# A nanobody against an acyl carrier protein, one candidate at a time

The surface this nanobody covers is a patch of short helices and connecting loops, where hydrophobic side chains lie among several acidic ones. It belongs to an acyl carrier protein from Actinomycetes, one of a family of small proteins that ferry growing acyl chains between enzymes.

The target sequence: MDQAFVDTLRPHLRYLTPEQELRPEDRLRDLGLNSMQAIDLVFDLEDNCGVTLPDDQLTDANFETAGSLWAAVESARSASLQDAR

The starting nanobody (VHH): QGQLVESGGGLVQPGGSLRLSCADAGDLFSIAIMAWYRQAPGKERELVARINTSGRTRYADFVKGRFTISRDNAKSTLYLQMNSLKPEDTAMYYCARFGPVNPGSFFDDYWGQGTRVTVSA

Predicted structure:
């Protein structure tokens, strides 16, 4: 997971302390992500990571863990580069 | 359940304007991402624009400043102002809501039945 992604995600995780490592297996809801934060996070990913998640990627499964969200971001970045021409 | 009802579609000449509206009969509008999607015959549905609860917006690249998404939370109504319309904008336009409907969910999607926009050359 790259640093821009981690820095974008951390402010939405209320129970993650500054000294805790964010791990791919960490469940985002357990770290304090709620629906309002998930909604804002979609837009922060666009602003800070340059990635627009498609509507079929706005799913509870993709927002389950840091790793699943990172995989969705990587997938959307690849698709955007193919379509951005 | 609550319904999204689009209106404002129609036939317009190239260069014309239309304003689409989407009324949400439910009470979850103000806590959801709202979006407009379109689908032309034989094509996949594509994002036109989305707007979050605080009014932050995202537009597809093909919009190029021609369309403006907005929301009125007091009226539970989403809008799309479409200017400088082109024949390639011809499609069925759908209103969509992404937000918590069921306990414990982040995103439940809900879709209107669509309003047709035809831009005839």
């Amino acid at each position: 997971m790259d640093q821009a992604f981690v820095d974008t995600l951390r402010p939405h995780l209320r129970y993650l302390t500054p000294e805790q490592e964010l791990r791919p297996e960490d469940r985002l809801r357990d770290l304090g992500l709620n629906s309002m934060q998930a909604i804002d996070l979609v837009f922060d990913l666009e602003d800070n990571c340059g990635v627009t998640l498609p509507d079929d990627q706005l799913t509870d499964a993709n927002f389950e863990t840091a790793g699943s969200l990172w995989a969705a971001v990587e997938s959307a970045r690849s698709a955007s580069l193919q379509d951005a021409r | 359940q609550g319904q999204l009802v689009e209106s404002g579609g129609g036939l317009v000449q190239p260069g014309g304007s239309l304003r689409l509206s989407c009324a949400d009969a439910g009470d979850l509008f103000s806590i959801a991402i709202m979006a407009w999607y379109r689908q032309a015959p034989g094509k996949e549905r594509e994002l036109v624009a989305r707007i979050n609860t605080s009014g932050r917006t995202r537009y597809a690249d093909f919009v190029k400043g021609r369309f403006t998404i907005s929301r009125d939370n007091a009226k539970s109504t989403l809008y799309l102002q479409m200017n400088s319309l082109k024949p390639e904008d011809t499609a069925m336009y759908y209103c969509a809501r992404f937000g918590p409907v069921n306990p414990g969910s982040f995103f439940d999607d809900y879709w209107g039945q669509g309003t047709r926009v035809t831009v005839s050359a």

Nothing here is measured in a lab: every structure and every outcome is a computed prediction. Residues are numbered sequentially along each chain, with no antibody numbering scheme. Each candidate is made from the best design so far, called the parent sequence, and is compared with it. CDR1, CDR2 and CDR3 are the nanobody's binding loops.

## Gly104Gln

Is Gly104Gln, in CDR3, tolerated without loss of predicted affinity? Yes, with affinity about unchanged.

Glutamine adds a polar side chain where there was none, but neither the starting design nor this candidate can be placed reliably on the target, so there are no contacts to compare. The starting design remains the parent sequence.

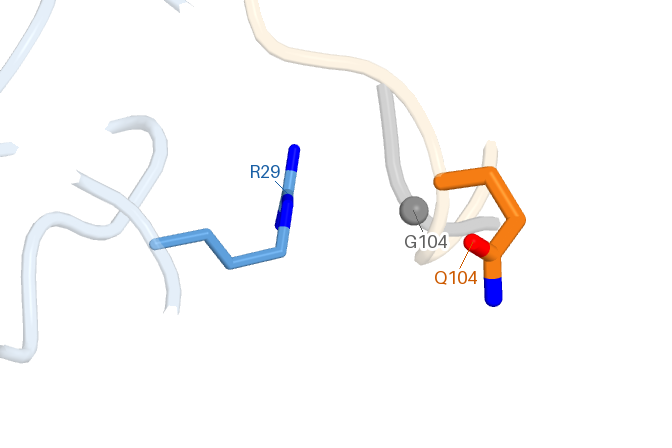
Gly104Gln is shown with target Arg29, with the old side chain in gray, the new one in orange and the target in blue. Each close-up shows one of several predicted models, with close polar atoms joined by dashes; the description keeps to bonds found in a majority of the models.

## Asn52Gly and Phe106Tyr

Up, down or flat: where does predicted binding go after Asn52Gly in CDR2 and Phe106Tyr in CDR3? Up.

The nanobody now takes a well-defined position. Its Tyr106 lies against target Arg29, Leu33, Asn34, Ser35, Ala38 and Phe63. The side chain hydrogen-bonds to the backbone of target Leu33, which phenylalanine has no hydroxyl to do, and its own backbone bonds to target Asp60. Binder Gly52 only grazes target Ile39 and Phe43.

The hydroxyl is an appealing explanation, but removing the asparagine might also relieve crowding, and the effects cannot be separated. Both mutations are carried forward.

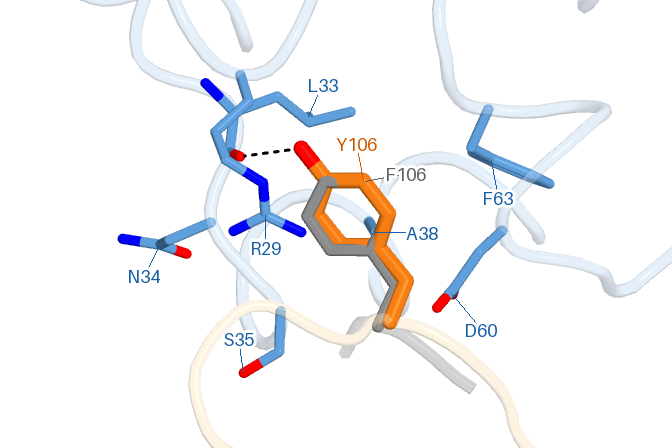
Phe106Tyr is shown among target Arg29, Leu33, Asn34, Ser35, Ala38, Asp60 and Phe63.

## Phe107Thr

What does Phe107Thr do to modelled binding? It causes a large reduction.

In the parent sequence, this CDR3 phenylalanine rests on a mostly hydrophobic patch of target Ala38, Val42, Leu58, Thr59 and Phe63, while its backbone hydrogen-bonds to target Asp60. With threonine, the complex has no dependable arrangement. A short, polar side chain probably cannot cover the patch, and Phe107 stays.

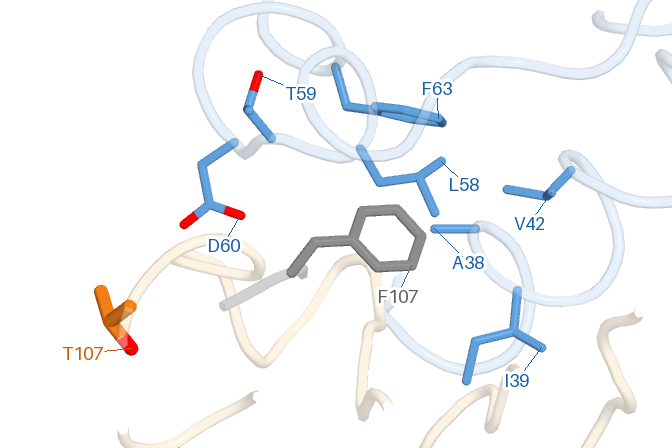
Phe107Thr is overlaid on the parent pose, with target Ala38, Val42, Leu58, Thr59, Asp60 and Phe63.

## Arg56Gly

True or false: with Arg56Gly, the nanobody is predicted to bind less well than the parent sequence. True, and by a wide margin.

Binder Arg56, in CDR2, leans on target Phe43 and forms salt bridges with Asp44 and Asp47 on the same helix. Arginine suits such a spot because it can lie along a ring and still present a positive charge. Glycine can do neither, which may be why the candidate has no clear placement. It is set aside.

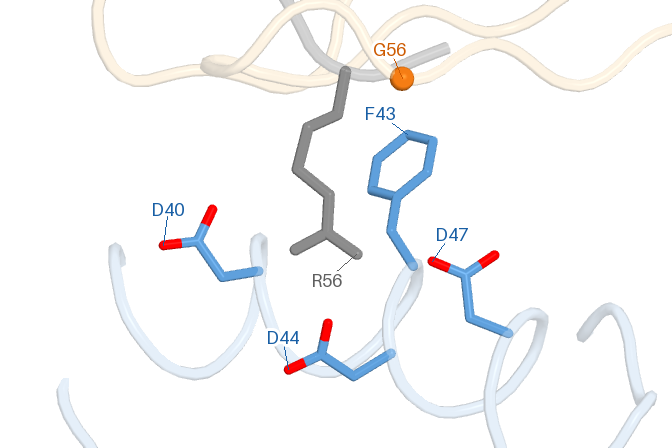
Arg56Gly is shown with target Asp40, Phe43, Asp44 and Asp47.

## Arg56Phe and Ser105Asn

Can the nanobody take Arg56Phe and Ser105Asn together without losing computed affinity? No, the loss is large.

Phenylalanine could in principle still touch target Phe43, but it has no charge to offer target Asp44 and Asp47. Binder Ser105, in CDR3, makes only glancing contact with target Arg29, Ser35 and Asp60. The candidate's position is too uncertain to show new contacts. Lost salt bridges are a plausible cause, although Ser105Asn may contribute, and neither mutation is kept.

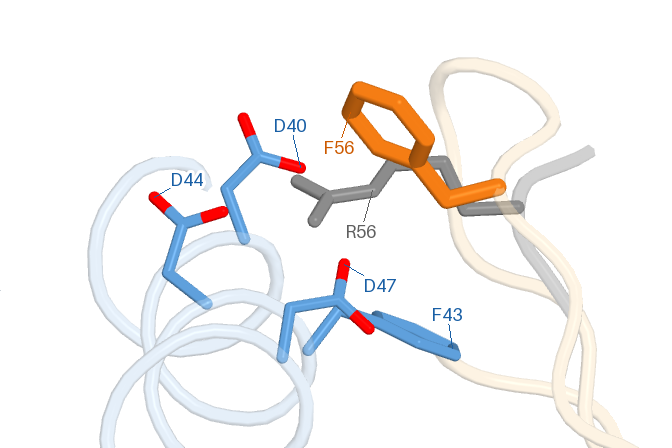
Arg56Phe is shown with target Asp40, Phe43, Asp44 and Asp47.

## Tyr106Asp

Does predicted binding rise, fall or hold after Tyr106Asp? It falls steeply.

The binder's tyrosine spans target residues from Arg29 to Phe63 and bonds to the backbone of target Leu33. With aspartate, no trustworthy pose emerges. It is probably too short to fill the site, and it would put a negative charge near target Asp60. The parent sequence keeps Tyr106.

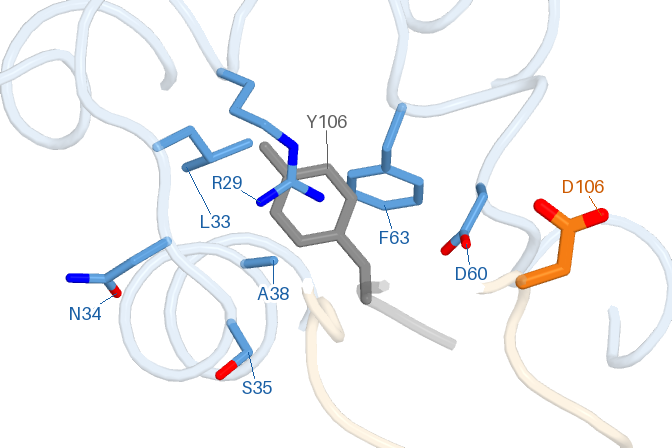
Tyr106Asp is overlaid on the parent pose, with target Arg29, Leu33, Ala38, Asp60 and Phe63.

## Pro100Gly

What is the expected effect of Pro100Gly on binding? A large reduction.

Binder Pro100, in CDR3, touches only target Ser35, yet the glycine version cannot be placed with confidence. That modest contact hardly explains so large an effect. Proline restricts the backbone and glycine frees it, so the proline may hold the loop in a useful shape. It is retained.

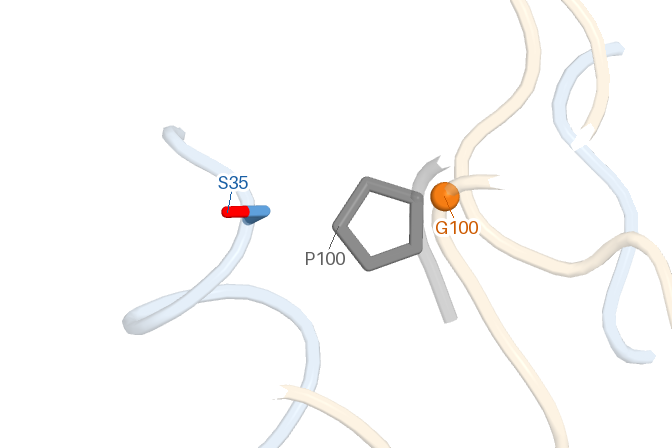
Pro100Gly is overlaid on the parent pose beside target Ser35.

## Arg56His

True or false: Arg56His leaves modelled binding weaker than that of the parent sequence. True, it is weaker.

The arginine's contacts with target Phe43, Asp44 and Asp47 give way to an uncertain pose, though the setback is smaller than with glycine. Histidine is shorter than arginine and mostly uncharged at neutral pH, so it is likely a poor partner for the aspartates. Arg56 stays.

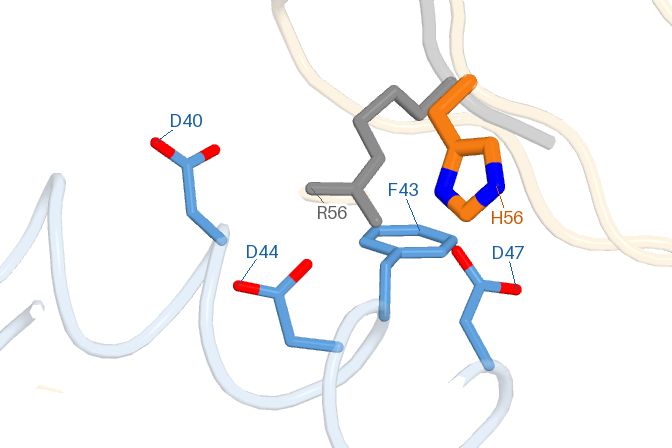
Arg56His is shown with target Asp40, Phe43, Asp44 and Asp47.

## Phe107Leu

Is Phe107Leu tolerated without a cost in predicted affinity? Yes, affinity stays about level.

Leucine keeps the contacts with target Leu58, Thr59 and Phe63 and the backbone hydrogen bond to target Asp60, while giving up target Ala38 and Val42. Set beside the threonine result, this suggests that the position needs hydrophobic bulk more than an aromatic ring. With no gain, the parent sequence keeps phenylalanine.

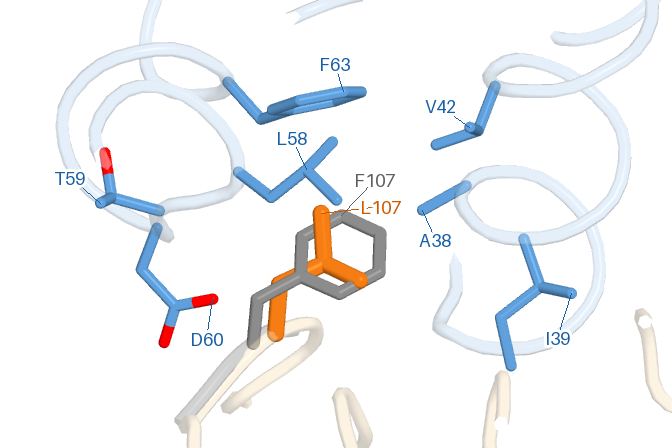
Phe107Leu is shown among target Ala38, Val42, Leu58, Thr59, Asp60 and Phe63.

## Phe98Trp and Pro100Gly

Up, down or flat: how does computed binding move with Phe98Trp and Pro100Gly? Far down.

In the parent's CDR3, Phe98 sits against target Asp55 and Leu58, and Pro100 against target Ser35. The candidate has no reliable pose. Pro100Gly causes a large drop by itself, so this pair says little about whether tryptophan fits at position 98. Both mutations are dropped.

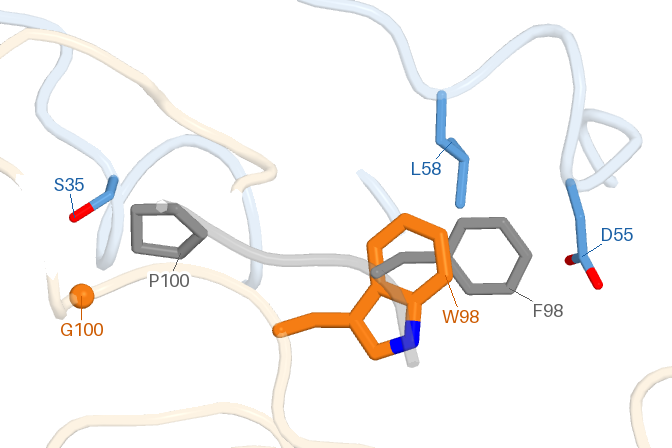
Phe98Trp and Pro100Gly are shown with target Ser35, Asp55 and Leu58.

## Gly104Asp

What happens to predicted binding with Gly104Asp? There is no meaningful shift.

Glycine and aspartate both hydrogen-bond to target Arg29 through their backbone, and the new carboxylate forms no salt bridge with it. A contact made by the main chain may explain why the side chain matters so little here. The parent sequence is unchanged.

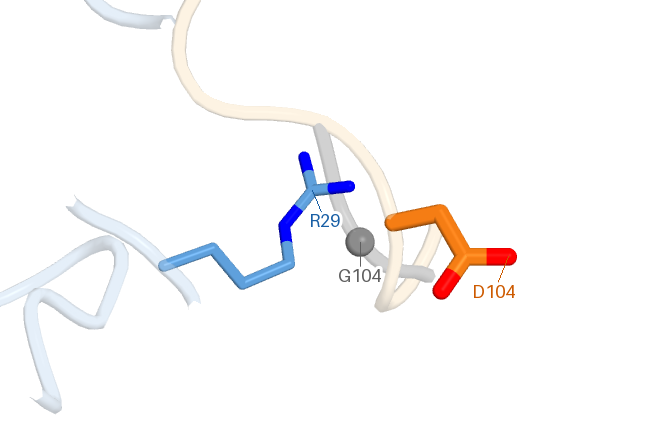
Gly104Asp is shown beside target Arg29.

## Arg58Lys

True or false: with Arg58Lys, the nanobody is no longer expected to bind as well as the parent sequence. False; it is predicted to bind better.

Binder Arg58, in CDR2, lies against target Glu46 and hydrogen-bonds to target Thr52. Lysine keeps the first contact and loses the second, while nearby binder Arg56 gains a hydrogen bond to the backbone of target Asp40. Perhaps the slimmer side chain lets the loop settle more comfortably while preserving positive charge beside an acidic helix. Lys58 joins the parent sequence.

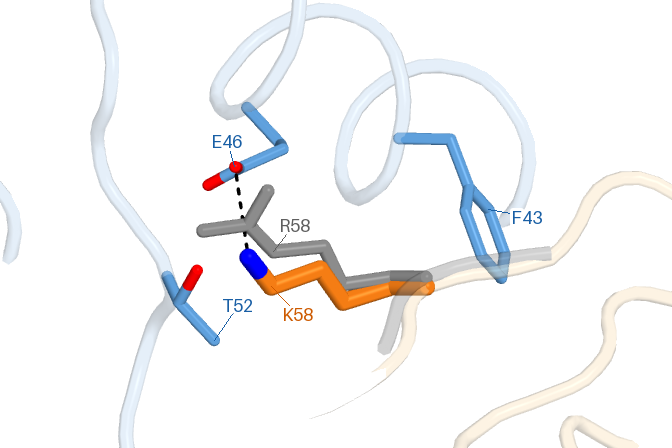
Arg58Lys is shown with target Phe43, Glu46 and Thr52.

## Arg50Met

Does modelled affinity hold up with Arg50Met? No, it drops sharply.

Binder Arg50, also in CDR2, presses on target Phe43 and donates a hydrogen bond to the backbone of target Leu53. Methionine only brushes Phe43, and its side chain has no hydrogen bond donor. A long, flexible chain is apparently not enough without arginine's charged tip, and the mutation is discarded.

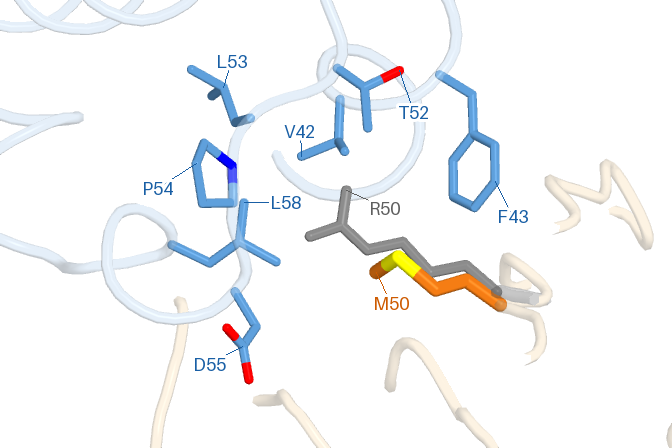
Arg50Met is shown with target Val42, Phe43, Leu53 and Asp55.

## Tyr106Leu

Is predicted binding higher, lower or level after Tyr106Leu? Lower.

Leucine still touches target Arg29, Asn34, Ser35, Ala38 and Phe63, and the backbone bond to target Asp60 survives. It loses both the packing and the hydrogen bond at target Leu33, and binder Arg56 loses its bond to target Asp40. Hydrophobic bulk seems to do only part of the tyrosine's job, so Tyr106 remains.

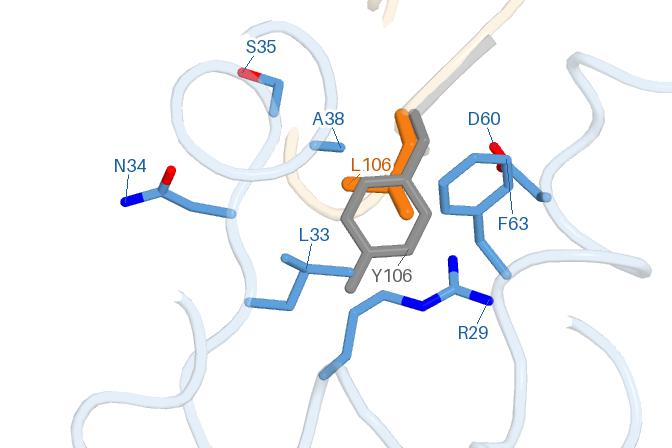
Tyr106Leu is shown among target Arg29, Leu33, Asn34, Ser35, Ala38, Asp60 and Phe63.

## Arg50Ile

What is the computed binding outcome of Arg50Ile? A large reduction.

Where arginine reaches target Phe43 and the backbone of target Leu53, isoleucine leaves the nanobody without a definite placement. Like methionine, it lacks both a charge and a side-chain donor, which supports the idea that this position needs more than hydrophobic contact. Arg50 is kept.

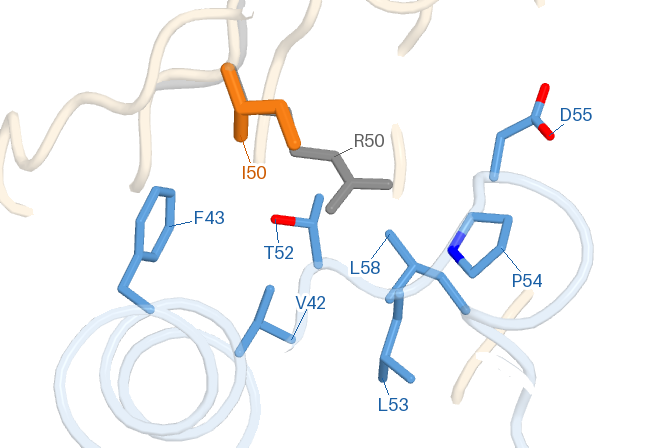
Arg50Ile is overlaid on the parent pose, with target Val42, Phe43, Leu53 and Asp55.

## Tyr106Met

True or false: Tyr106Met weakens predicted binding relative to the parent sequence. True, and greatly so.

Methionine stays against target Arg29, Leu33, Asn34 and Ser35 and keeps the backbone bond to target Asp60. It loses target Ala38 and Phe63, along with the hydrogen bond to target Leu33. Elsewhere, binder Phe107 comes off target Val42, and new contacts of binder Ile31 with target Met36 and binder Thr53 with target Ile39 do not compensate.

Leucine reaches Ala38 and Phe63 and costs less, which hints that this side of the target site matters. The parent sequence stands.

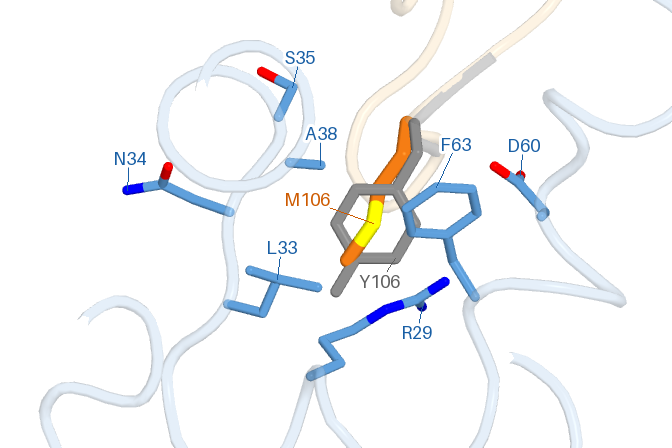
Tyr106Met is shown among target Arg29, Leu33, Asn34, Ser35, Ala38, Asp60 and Phe63.

## Ile33Leu

Is Ile33Leu, in the binder's CDR1, tolerated without loss of affinity? Yes, and predicted affinity even improves.

Both isomers rest on target Ile39, Val42 and Phe43, the hydrophobic face of a helix, so the local contacts do not explain the gain. Further off, binder Tyr106 gains a hydrogen bond to the backbone of target Arg29. Moving the side chain's branch point may subtly adjust how the nanobody sits. The mutation is carried forward.

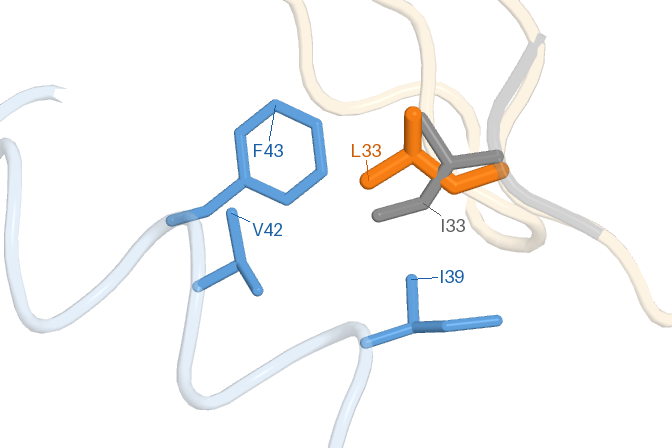
Ile33Leu is shown with target Ile39, Val42 and Phe43.

## Phe98Asn

Up, down or flat: what does modelled binding do after Phe98Asn? It stays flat.

The ring's packing against target Asp55 and Leu58 is replaced by hydrogen bonds to the side chain and backbone of Asp55. Binder Tyr37 also gains hydrogen bonds to that aspartate, whose salt bridge passes from binder Arg45 to binder Arg50. Meanwhile, binder Leu33 loses touch with target Val42. The polar gains appear to roughly balance the lost packing, and the parent sequence keeps Phe98.

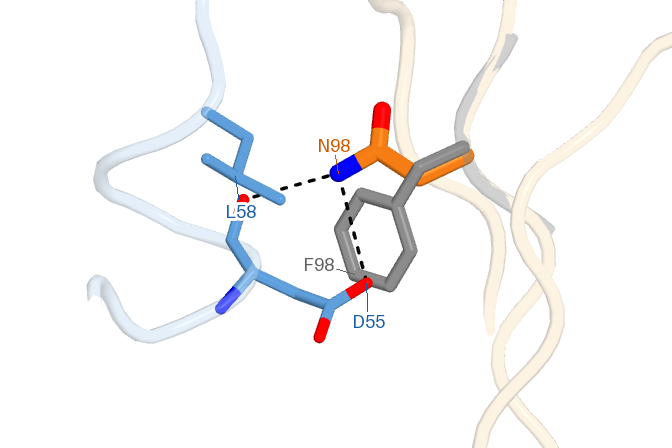
Phe98Asn is shown with target Asp55 and Leu58.

## Arg50Tyr and Lys58Trp

What do Arg50Tyr and Lys58Trp together do to predicted binding? They cause a large reduction.

In this parent sequence, binder Arg50 has a salt bridge with target Glu46 in addition to its contacts with target Phe43 and Leu53, and binder Lys58 lies against the same glutamate. With both replaced by bulky, neutral aromatics, no convincing pose remains. Lost charge and crowding are both plausible causes, and neither mutation can be singled out. Neither is kept.

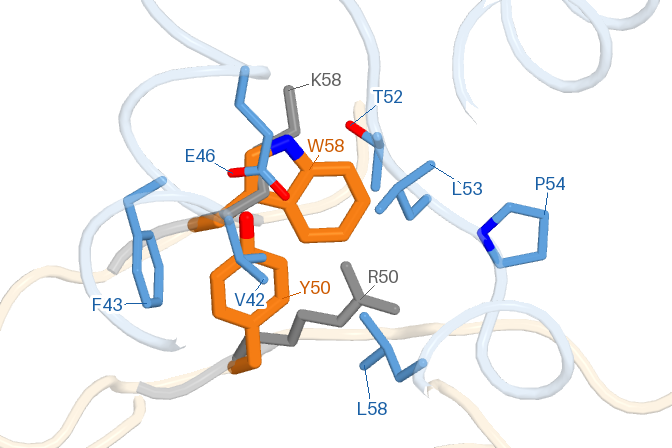
Arg50Tyr and Lys58Trp are overlaid on the parent pose, with target Phe43, Glu46, Thr52 and Leu53.

## Ile33Leu, Asn52Gly, Arg58Lys and Phe106Tyr together

The best design of the series carries these four mutations. It ranks far above the starting design, and its interface is predicted with confidence.

Its sequence: QGQLVESGGGLVQPGGSLRLSCADAGDLFSIALMAWYRQAPGKERELVARIGTSGRTKYADFVKGRFTISRDNAKSTLYLQMNSLKPEDTAMYYCARFGPVNPGSYFDDYWGQGTRVTVSA

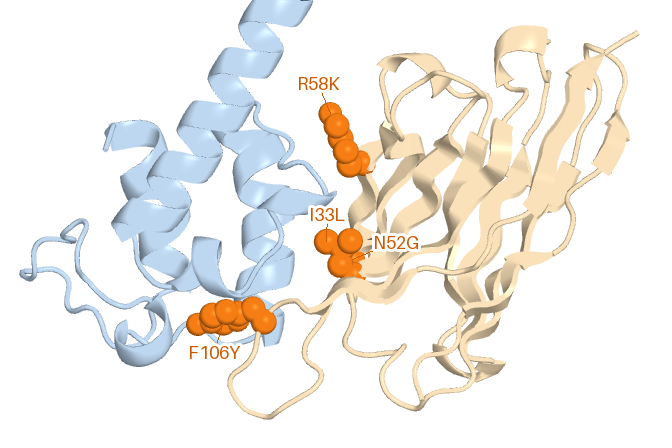
The whole final complex is shown with the target in pale blue, the binder in pale orange and the side chains that differ from the start as orange spheres.

## What this target wants from a binder

In CDR3, the predictions favor large side chains over the target surface around Ala38 and Phe63. Binder position 106 does best with tyrosine, which combines broad packing with hydrogen bonds to the target backbone. Position 107 needs a sizeable hydrophobic residue, with phenylalanine and leucine about equal, and both positions bond to target Asp60 through their main chain. Proline is favored over glycine at binder position 100, probably for loop shape.

Along the target helix that carries Phe43, the predictions favor hydrophobic contact bordered by positive charge. On the binder, that means leucine at 33, arginine at 56 for target Asp44 and Asp47, arginine at 50 for target Glu46 and the Leu53 backbone, and lysine at 58. Glycine at binder position 52 fits this arrangement, though its own contribution is unknown. There is more freedom at binder position 104, which accepts aspartate, and at 98, where asparagine does about as well as phenylalanine.

The changes to avoid, going by these predictions, are uncharged replacements for binder Arg50 or Arg56, a small polar residue at 107, glycine at 100, and aspartate, methionine or leucine in place of Tyr106.